A phenylalanine flanked by leucines lay at the middle of this site on BioR, a putative biotin regulatory protein of the GntR family from Alphaproteobacteria. The starting design was a helical minibinder of 66 residues.

Target sequence: MPDTSVKMDTPDIYDDLHRKLVTAQFDHGEKLKSEELRQIYGCSANTIREVLFRLSTVGLVAFEEQRGFRARRTSPERQHDLTQFRILLEQEGASLSMRHGDIEWEARLSAAHHKLSHIESEVRRSGTVEPVLPLWSNAEWEFHDTLISACNSPLLRETYKTIYDQFRQQLVSRASNYGYYGDNVKEHRAILDAALARDEALCRQHIHDHLARNLIGVT

Starting binder: MAEFSPELIARIRRMPADELSQELIRTIDQLQRRRAEDPGGVITEEDWRFALLLHEALERKLAYEF

This is the structural model for those sequences.
């Protein structure tokens, strides 16, 4: 009998593990068991090692020689550093986007905000994010990525994605309601309104206020 | 694009994690103070590439020292 199923290729496996790492599907510091992953994805041990090594180069996986791979651990210091750096990058990316962005950028940002606001309003009504976690996570990323998307700096955008993913991994757990805050709807609207008004100082203030709750051990 | 000297890179890569974290905090605070003093200014790629170098060095220590 011919096999009609399609196996995930290496990029698909990478994307699936990446999503799991930033949506609390592994506990912080959890050992990533290659035999279990190999069976889940139906792939070789070399493929799993390659994927896990790539994830370690972007700071989502830790590697210890002779002990294997683990999801990154949390710490107050790492959370503070990531938050501080995310604020800097998002503020600068947003400022540059307001200077360079056109009506198409405004339209994309408004659309991204609408999707995120809709999902977060449903979470607020239901009291739980878990049933929509992949959809919410994608919409969260899309809004913040779009905010900086007209910055005209590929390096800033690449750096932002790396920091954003590490930031999300630090925050997400069942105990933290996957990083959802009830004030998100109001805070995202404040950022959007300032960005569309091209008010850079106000937008930078709203970005700071949105993220500052995650600054630990400095104030 | 300006590159950092090999001597500076080597020094940073040898720094303990707590010193890297403190230097990263200080570097970003300094950039934010500069922007507060010149709100129309731009934090250039060169300005925050040093923060990125510190971050990468810190992440390497945290990923491979535990």

All structures and outcomes here were computed, and none was confirmed by experiment.

The binder's second and third helices lay across target F85, L88 and L89. The loop between them reached target E92 and R99, and the third helix ran from target L155 to R72 and R78. Each variant carried two swaps and was compared with the baseline, the best design up to that point.

## Variant 1: positions 45 and 66

With E45D and F66E on the binder, predicted affinity rose sharply, and this became the baseline. The terminal F66 had only grazed target E64 and R73. E66 formed a salt bridge with target R72, lay against R72 and R73, and made hydrogen bonds involving backbone atoms with R70 and R73. D45, at the start of the third helix, kept its contact with target L155. An acid plausibly suited the arginine-rich patch better than a phenyl ring, though either swap could have contributed.

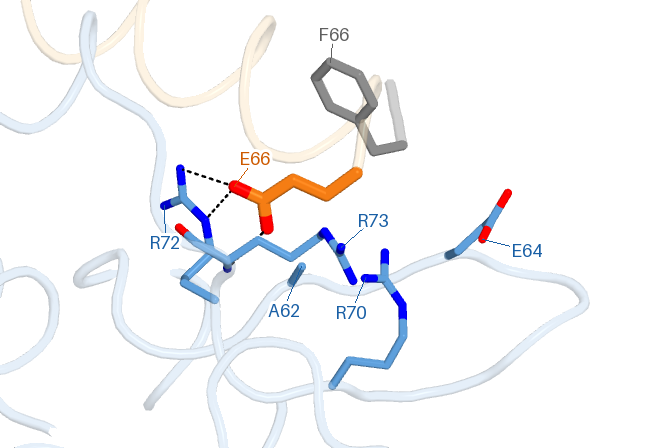
Binder F66E near target R70, R72 and R73, with the old side chain gray, the new one orange and target residues blue. Throughout, dashed lines are the polar contacts of just the one model drawn; the discussion ignores those that don't recur across predictions.

## Variant 2: positions 16 and 43

P16S and I43L were predicted to make the binder more potent, and both were carried forward. Position 16 had no steady contact either way. In the loop, I43 had rested on target L88 and E92, whereas L43 stayed on E92 and added a backbone hydrogen bond to it. Nearby, binder V42 met target L96, and binder D45 gained a hydrogen bond to target S153. Leucine, which branches farther from the backbone, may have let the loop settle better.

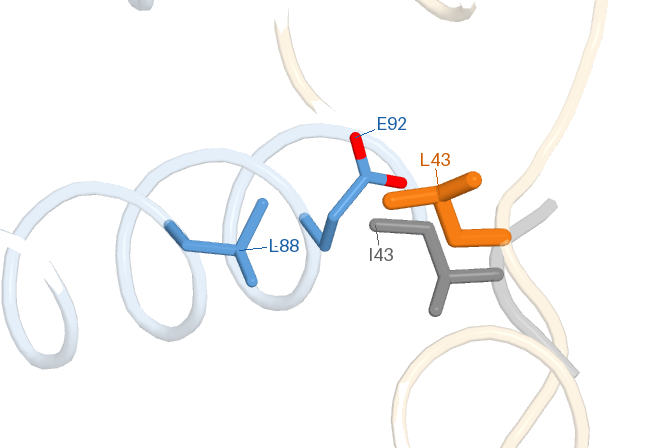
Binder I43L beside target L88 and E92.

## Variant 3: positions 35 and 66

Modelling R35E with E66W suggested much poorer binding, so the baseline stood. R35, on the second helix, had formed a salt bridge with target E92, despite the nearby positive charges of target R99 and R204. E66 only brushed target R67 and R73 in this baseline. Neither new residue found a steady contact, and the binder took a different pose. An acid facing E92 would probably have been repelled.

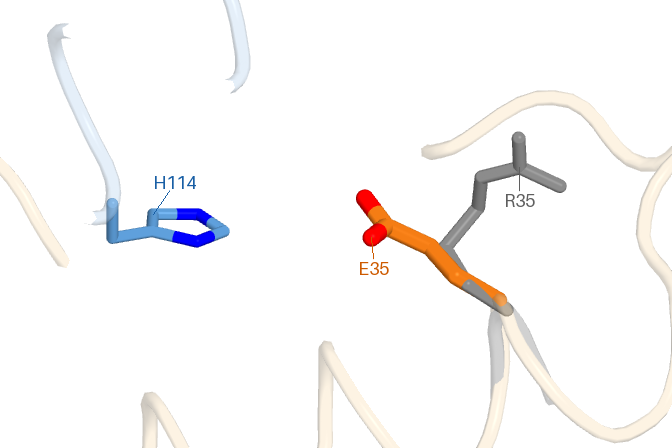
Binder R35E with target H114, the old binder laid onto the new pose.

## Variant 4: positions 59 and 63

For E59P with A63Y, the predicted binding was greatly weakened, and the pair was dropped. E59 had formed salt bridges with target R72 and R78, while A63 lightly touched target A62 and R72. The variant could not be placed with confidence. Proline removed the charge and likely disrupted the third helix, and the bulky tyrosine may have added strain.

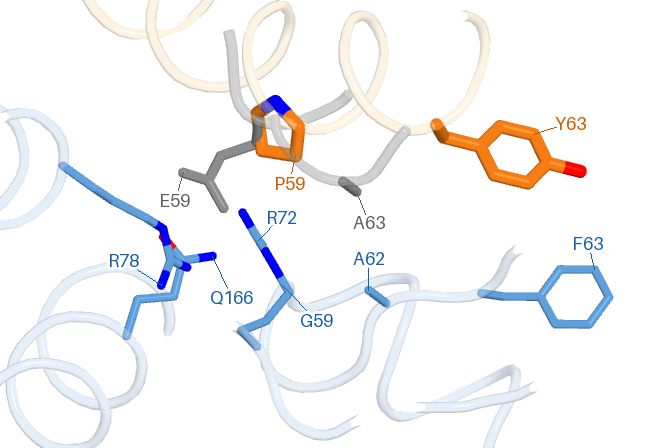
Binder E59P and A63Y near target A62, R72 and R78, the variant laid onto the earlier pose.

## Variant 5: positions 25 and 59

I25S and E59D increased predicted affinity and gave a new baseline. On the second helix, I25 had leaned on target H80 and Q84, and S25 instead made a hydrogen bond to Q84. D59 kept both salt bridges to target R72 and R78. Binder A63 now rested on target R72, and the backbone of binder P39 bonded to target R99, though binder D29 lost its bond to Q84. Serine may have suited this polar edge, or the shorter acid may have drawn the helix closer.

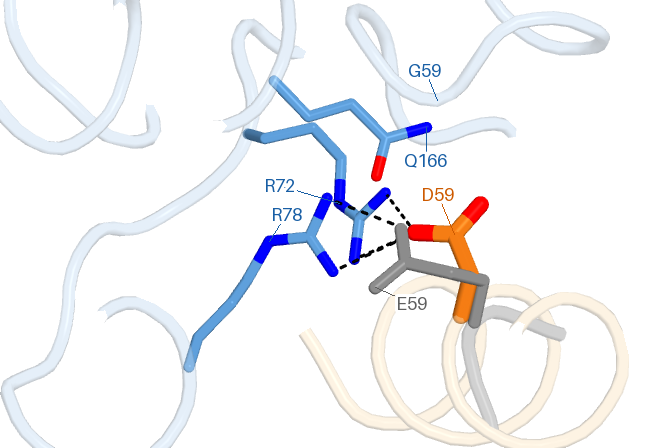
Binder E59D with target R72 and R78.

## Variant 6: positions 39 and 45

P39D and D45E were predicted to leave the binder far less potent, and neither was kept. The loop's backbone bond from position 39 to target R99 disappeared. E45 still touched target L155 but lost the hydrogen bond to S153. Giving up the rigid proline may have loosened the loop, although the two effects could not be separated.

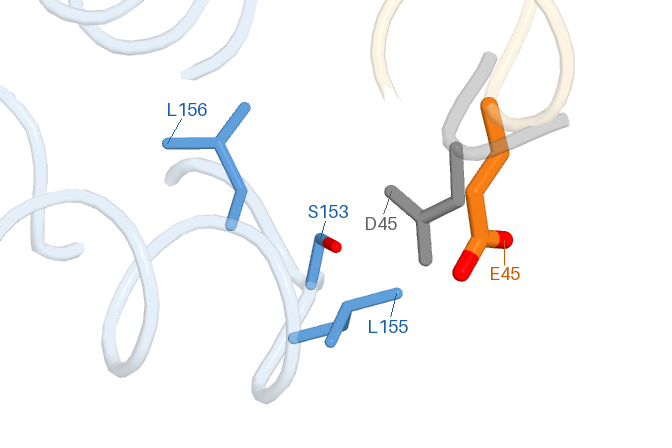
Binder D45E near target S153, L155 and L156.

## Variant 7: positions 32 and 48

Q32G with W48Y pointed to poorer binding in the model and was set aside. Q32 had covered target L88 and hydrogen-bonded to Q91, while glycine scarcely reached L88. W48, on the third helix, had spanned target L89, L155, L156 and T159. Y48 kept L89 and L156 and met E92, but left L155 and T159. The smaller ring probably filled this hydrophobic patch less well, and glycine may have weakened the second helix.

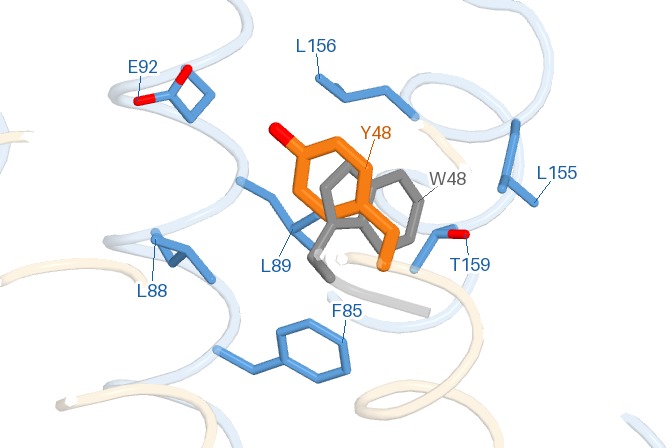
Binder W48Y among target L89, E92, L155, L156 and T159.

## Variant 8: positions 49 and 63

Predicted binding was about unchanged by R49I and A63Q, so the baseline stayed. Position 49 only skimmed target L155 as either residue. Q63 retained alanine's contacts with target A62 and R72 and added a hydrogen bond to the backbone of target S56. That extra bond brought no net gain for the pair.

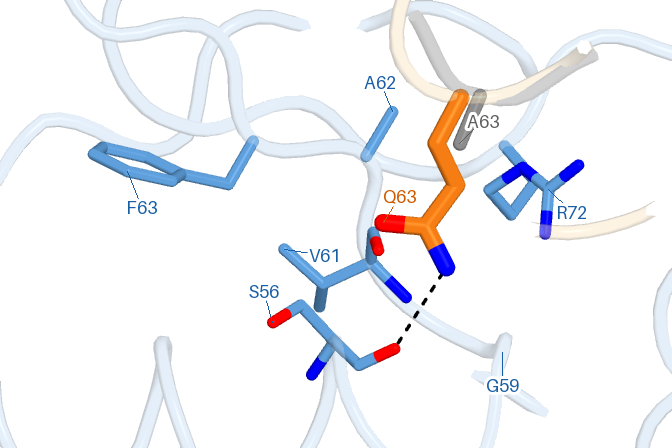
Binder A63Q near target S56, A62 and R72.

## Variant 9: positions 45 and 65

With D45E and E65K, predicted affinity fell, and both were discarded. E45 again stayed on target L155 without bonding to S153, and binder L43 and W48 lost contacts with target E92 and T159, respectively. E65 had grazed target R67, while K65 made no steady contact. The longer acid may have fitted less well, and lysine may have been unwelcome near the target's arginines.

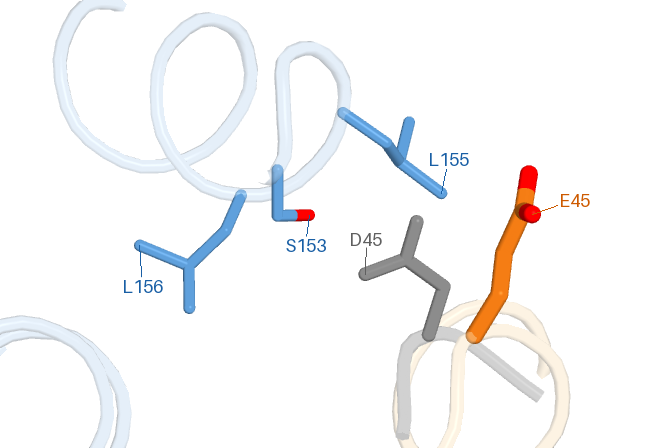
Binder D45E beside target S153, L155 and L156.

## Variant 10: positions 39 and 43

P39N and L43E were expected to make the binder much less potent and were not retained. These loop residues had bonded through their backbones to target R99 and E92, respectively, and the variant had no reliable placement. Glutamate at 43 would have set like charges together at E92, and losing proline may have made the loop more flexible.

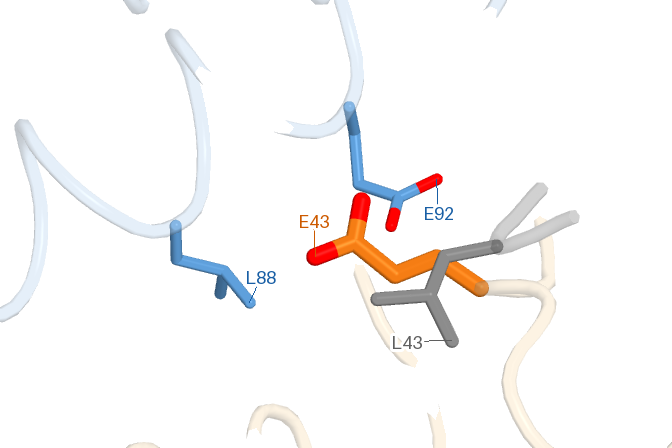
Binder L43E near target L88 and E92, the variant laid onto the earlier pose.

## Variant 11: positions 35 and 45

The calculation for R35M with D45E suggested far poorer binding, leaving the baseline in place. M35 hardly reached target E92 and R204, and E45 lacked the bond to target S153. Methionine removed the like-charge encounters with target R99 and R204, but also the salt bridge to E92. Together with R35E, this suggested that the bridge was worth the nearby repulsion, though neither swap was tested alone.

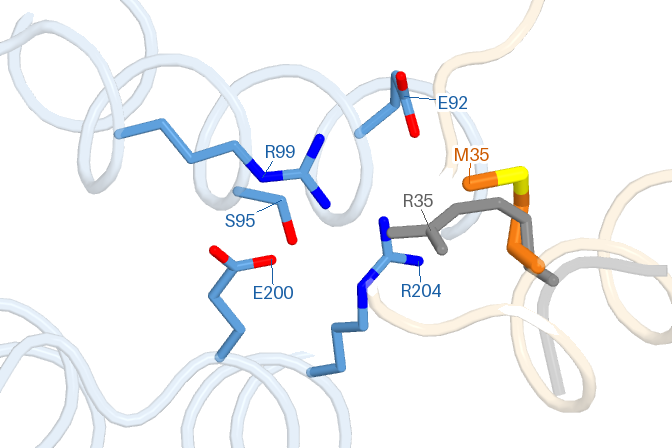
Binder R35M near target E92, R99 and R204.

## Variant 12: positions 52 and 63

Predicted binding was greatly weakened by L52M and A63G, and the pair was dropped. L52 had sat on target F85, but M52 lay against T162 instead. G63 lost most of alanine's contact with target A62 and R72, and binder L43 and D45 lost their hydrogen bonds. Uncovering part of F85 and putting glycine in a helix were both plausible costs.

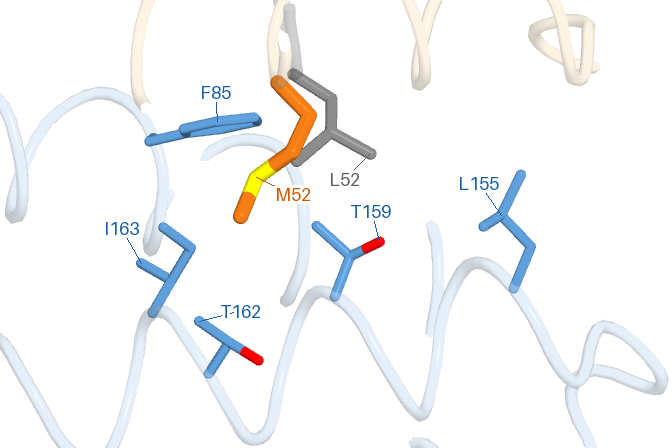
Binder L52M near target F85, T159 and T162.

## Variant 13: positions 41 and 58

G41N and L58T left predicted affinity roughly level and were not adopted. N41 lost the loop glycine's backbone bond to target R99, and T58 lost leucine's contact with target D81. Meanwhile, binder D29 bonded to target Q84, and binder L43 touched target L88. The lost contacts were either minor or offset by these gains.

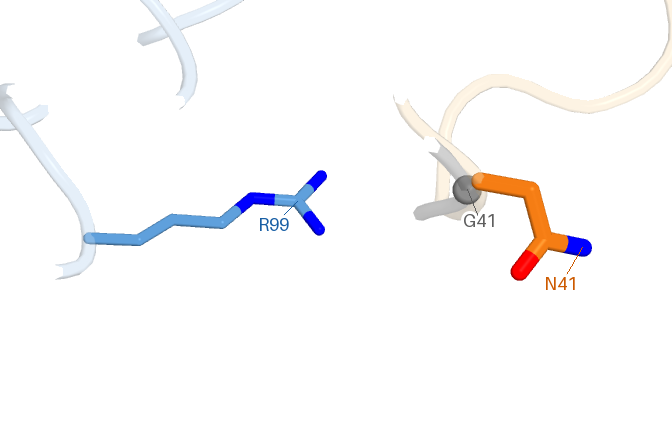
Binder G41N beside target R99.

## Variant 14: positions 45 and 63

D45E and A63I were predicted to make the binder less potent, so the baseline held. This time E45 kept both the bond to target S153 and the contact with L155. I63 rested on target A62 and R72, as alanine had. The contacts did not explain the decline, so a lost S153 bond could not account for every setback involving E45.

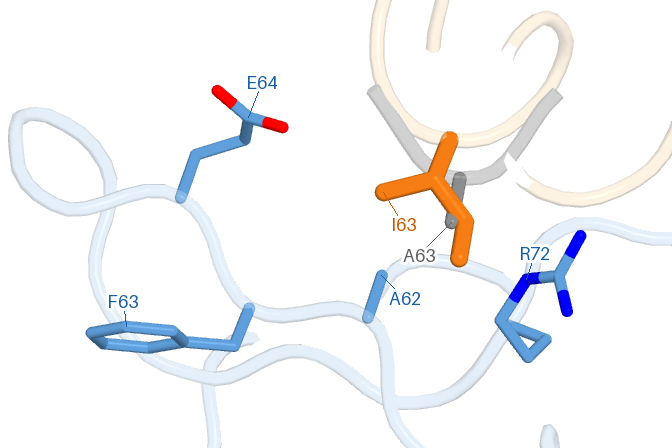
Binder A63I near target A62 and R72.

## Variant 15: positions 40 and 65

Modelling G40F with E65R suggested much poorer binding, and neither was kept. F40 gained a backbone bond to target R99, which glycine had only brushed. R65 lost glutamate's faint contact with target R67. These contacts did little to explain the drop. The loop may have needed glycine's backbone freedom, or a positive charge at 65 may again have been unfavorable.

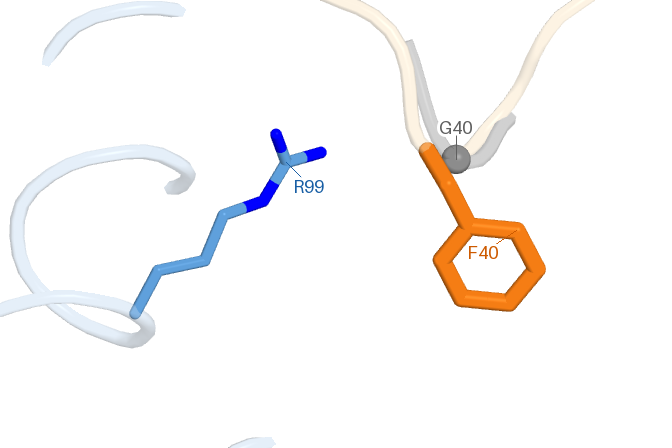
Binder G40F beside target R99.

## Variant 16: positions 31 and 52

For L31R with L52G, predicted binding was far weaker, and the baseline remained. L31 had rested on target L88 and L52 on target F85, and without them no dependable pose emerged. A charge against one hydrophobic residue and a gap over the other probably undermined the center of the interface.

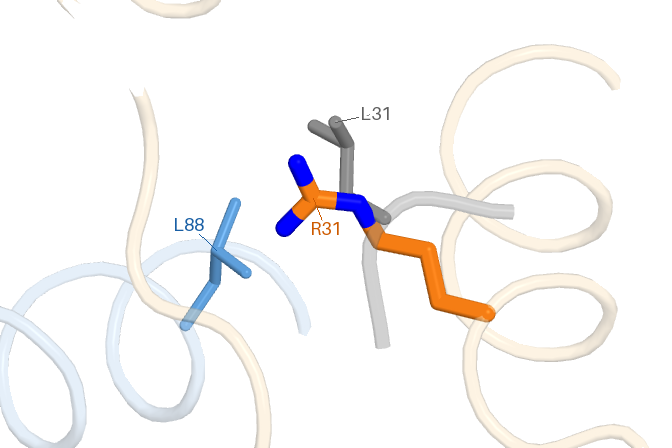
Binder L31R near target L88, the variant laid onto the earlier pose.

## The resulting design and the site

The best design was variant 5, carrying P16S, I25S, I43L, E45D, E59D and F66E. Its modelled interface was confident, and it was predicted to bind far better than the start.

Final binder: MAEFSPELIARIRRMSADELSQELSRTIDQLQRRRAEDPGGVLTDEDWRFALLLHEALDRKLAYEE

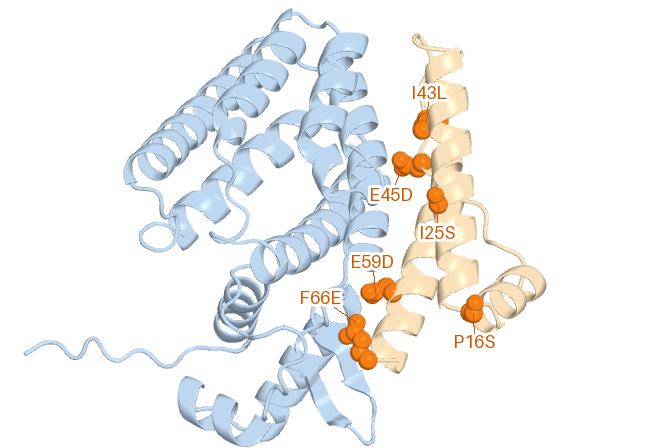
The final complex, with the target pale blue, the binder pale orange and side chains that differ from the start as orange spheres.

Because swaps came in pairs, preferences at single positions remained inferences. The predictions favored hydrophobic cover over target F85 and L88, supplied by binder I28, L31, A51 and L52, and tryptophan at 48 across target L89, L155, L156 and T159.

Around that center, they favored binder R35 against target E92, and the acids D59 and E66 at target R72, with D59 also reaching R78. Binder S25 and Q32 supplied hydrogen bonds to target Q84 and Q91. The preferred loop kept P39, G40 and L43 along target R99 and E92, followed by the short acid D45 near target S153. Binder positions 41, 49 and 58 appeared more tolerant, as did glutamine at 63.

The predictions argued against acids facing target E92, a positive charge at binder 65, a return to glutamate at 45, proline or glycine within the contacting helices, and smaller or charged replacements in the hydrophobic center.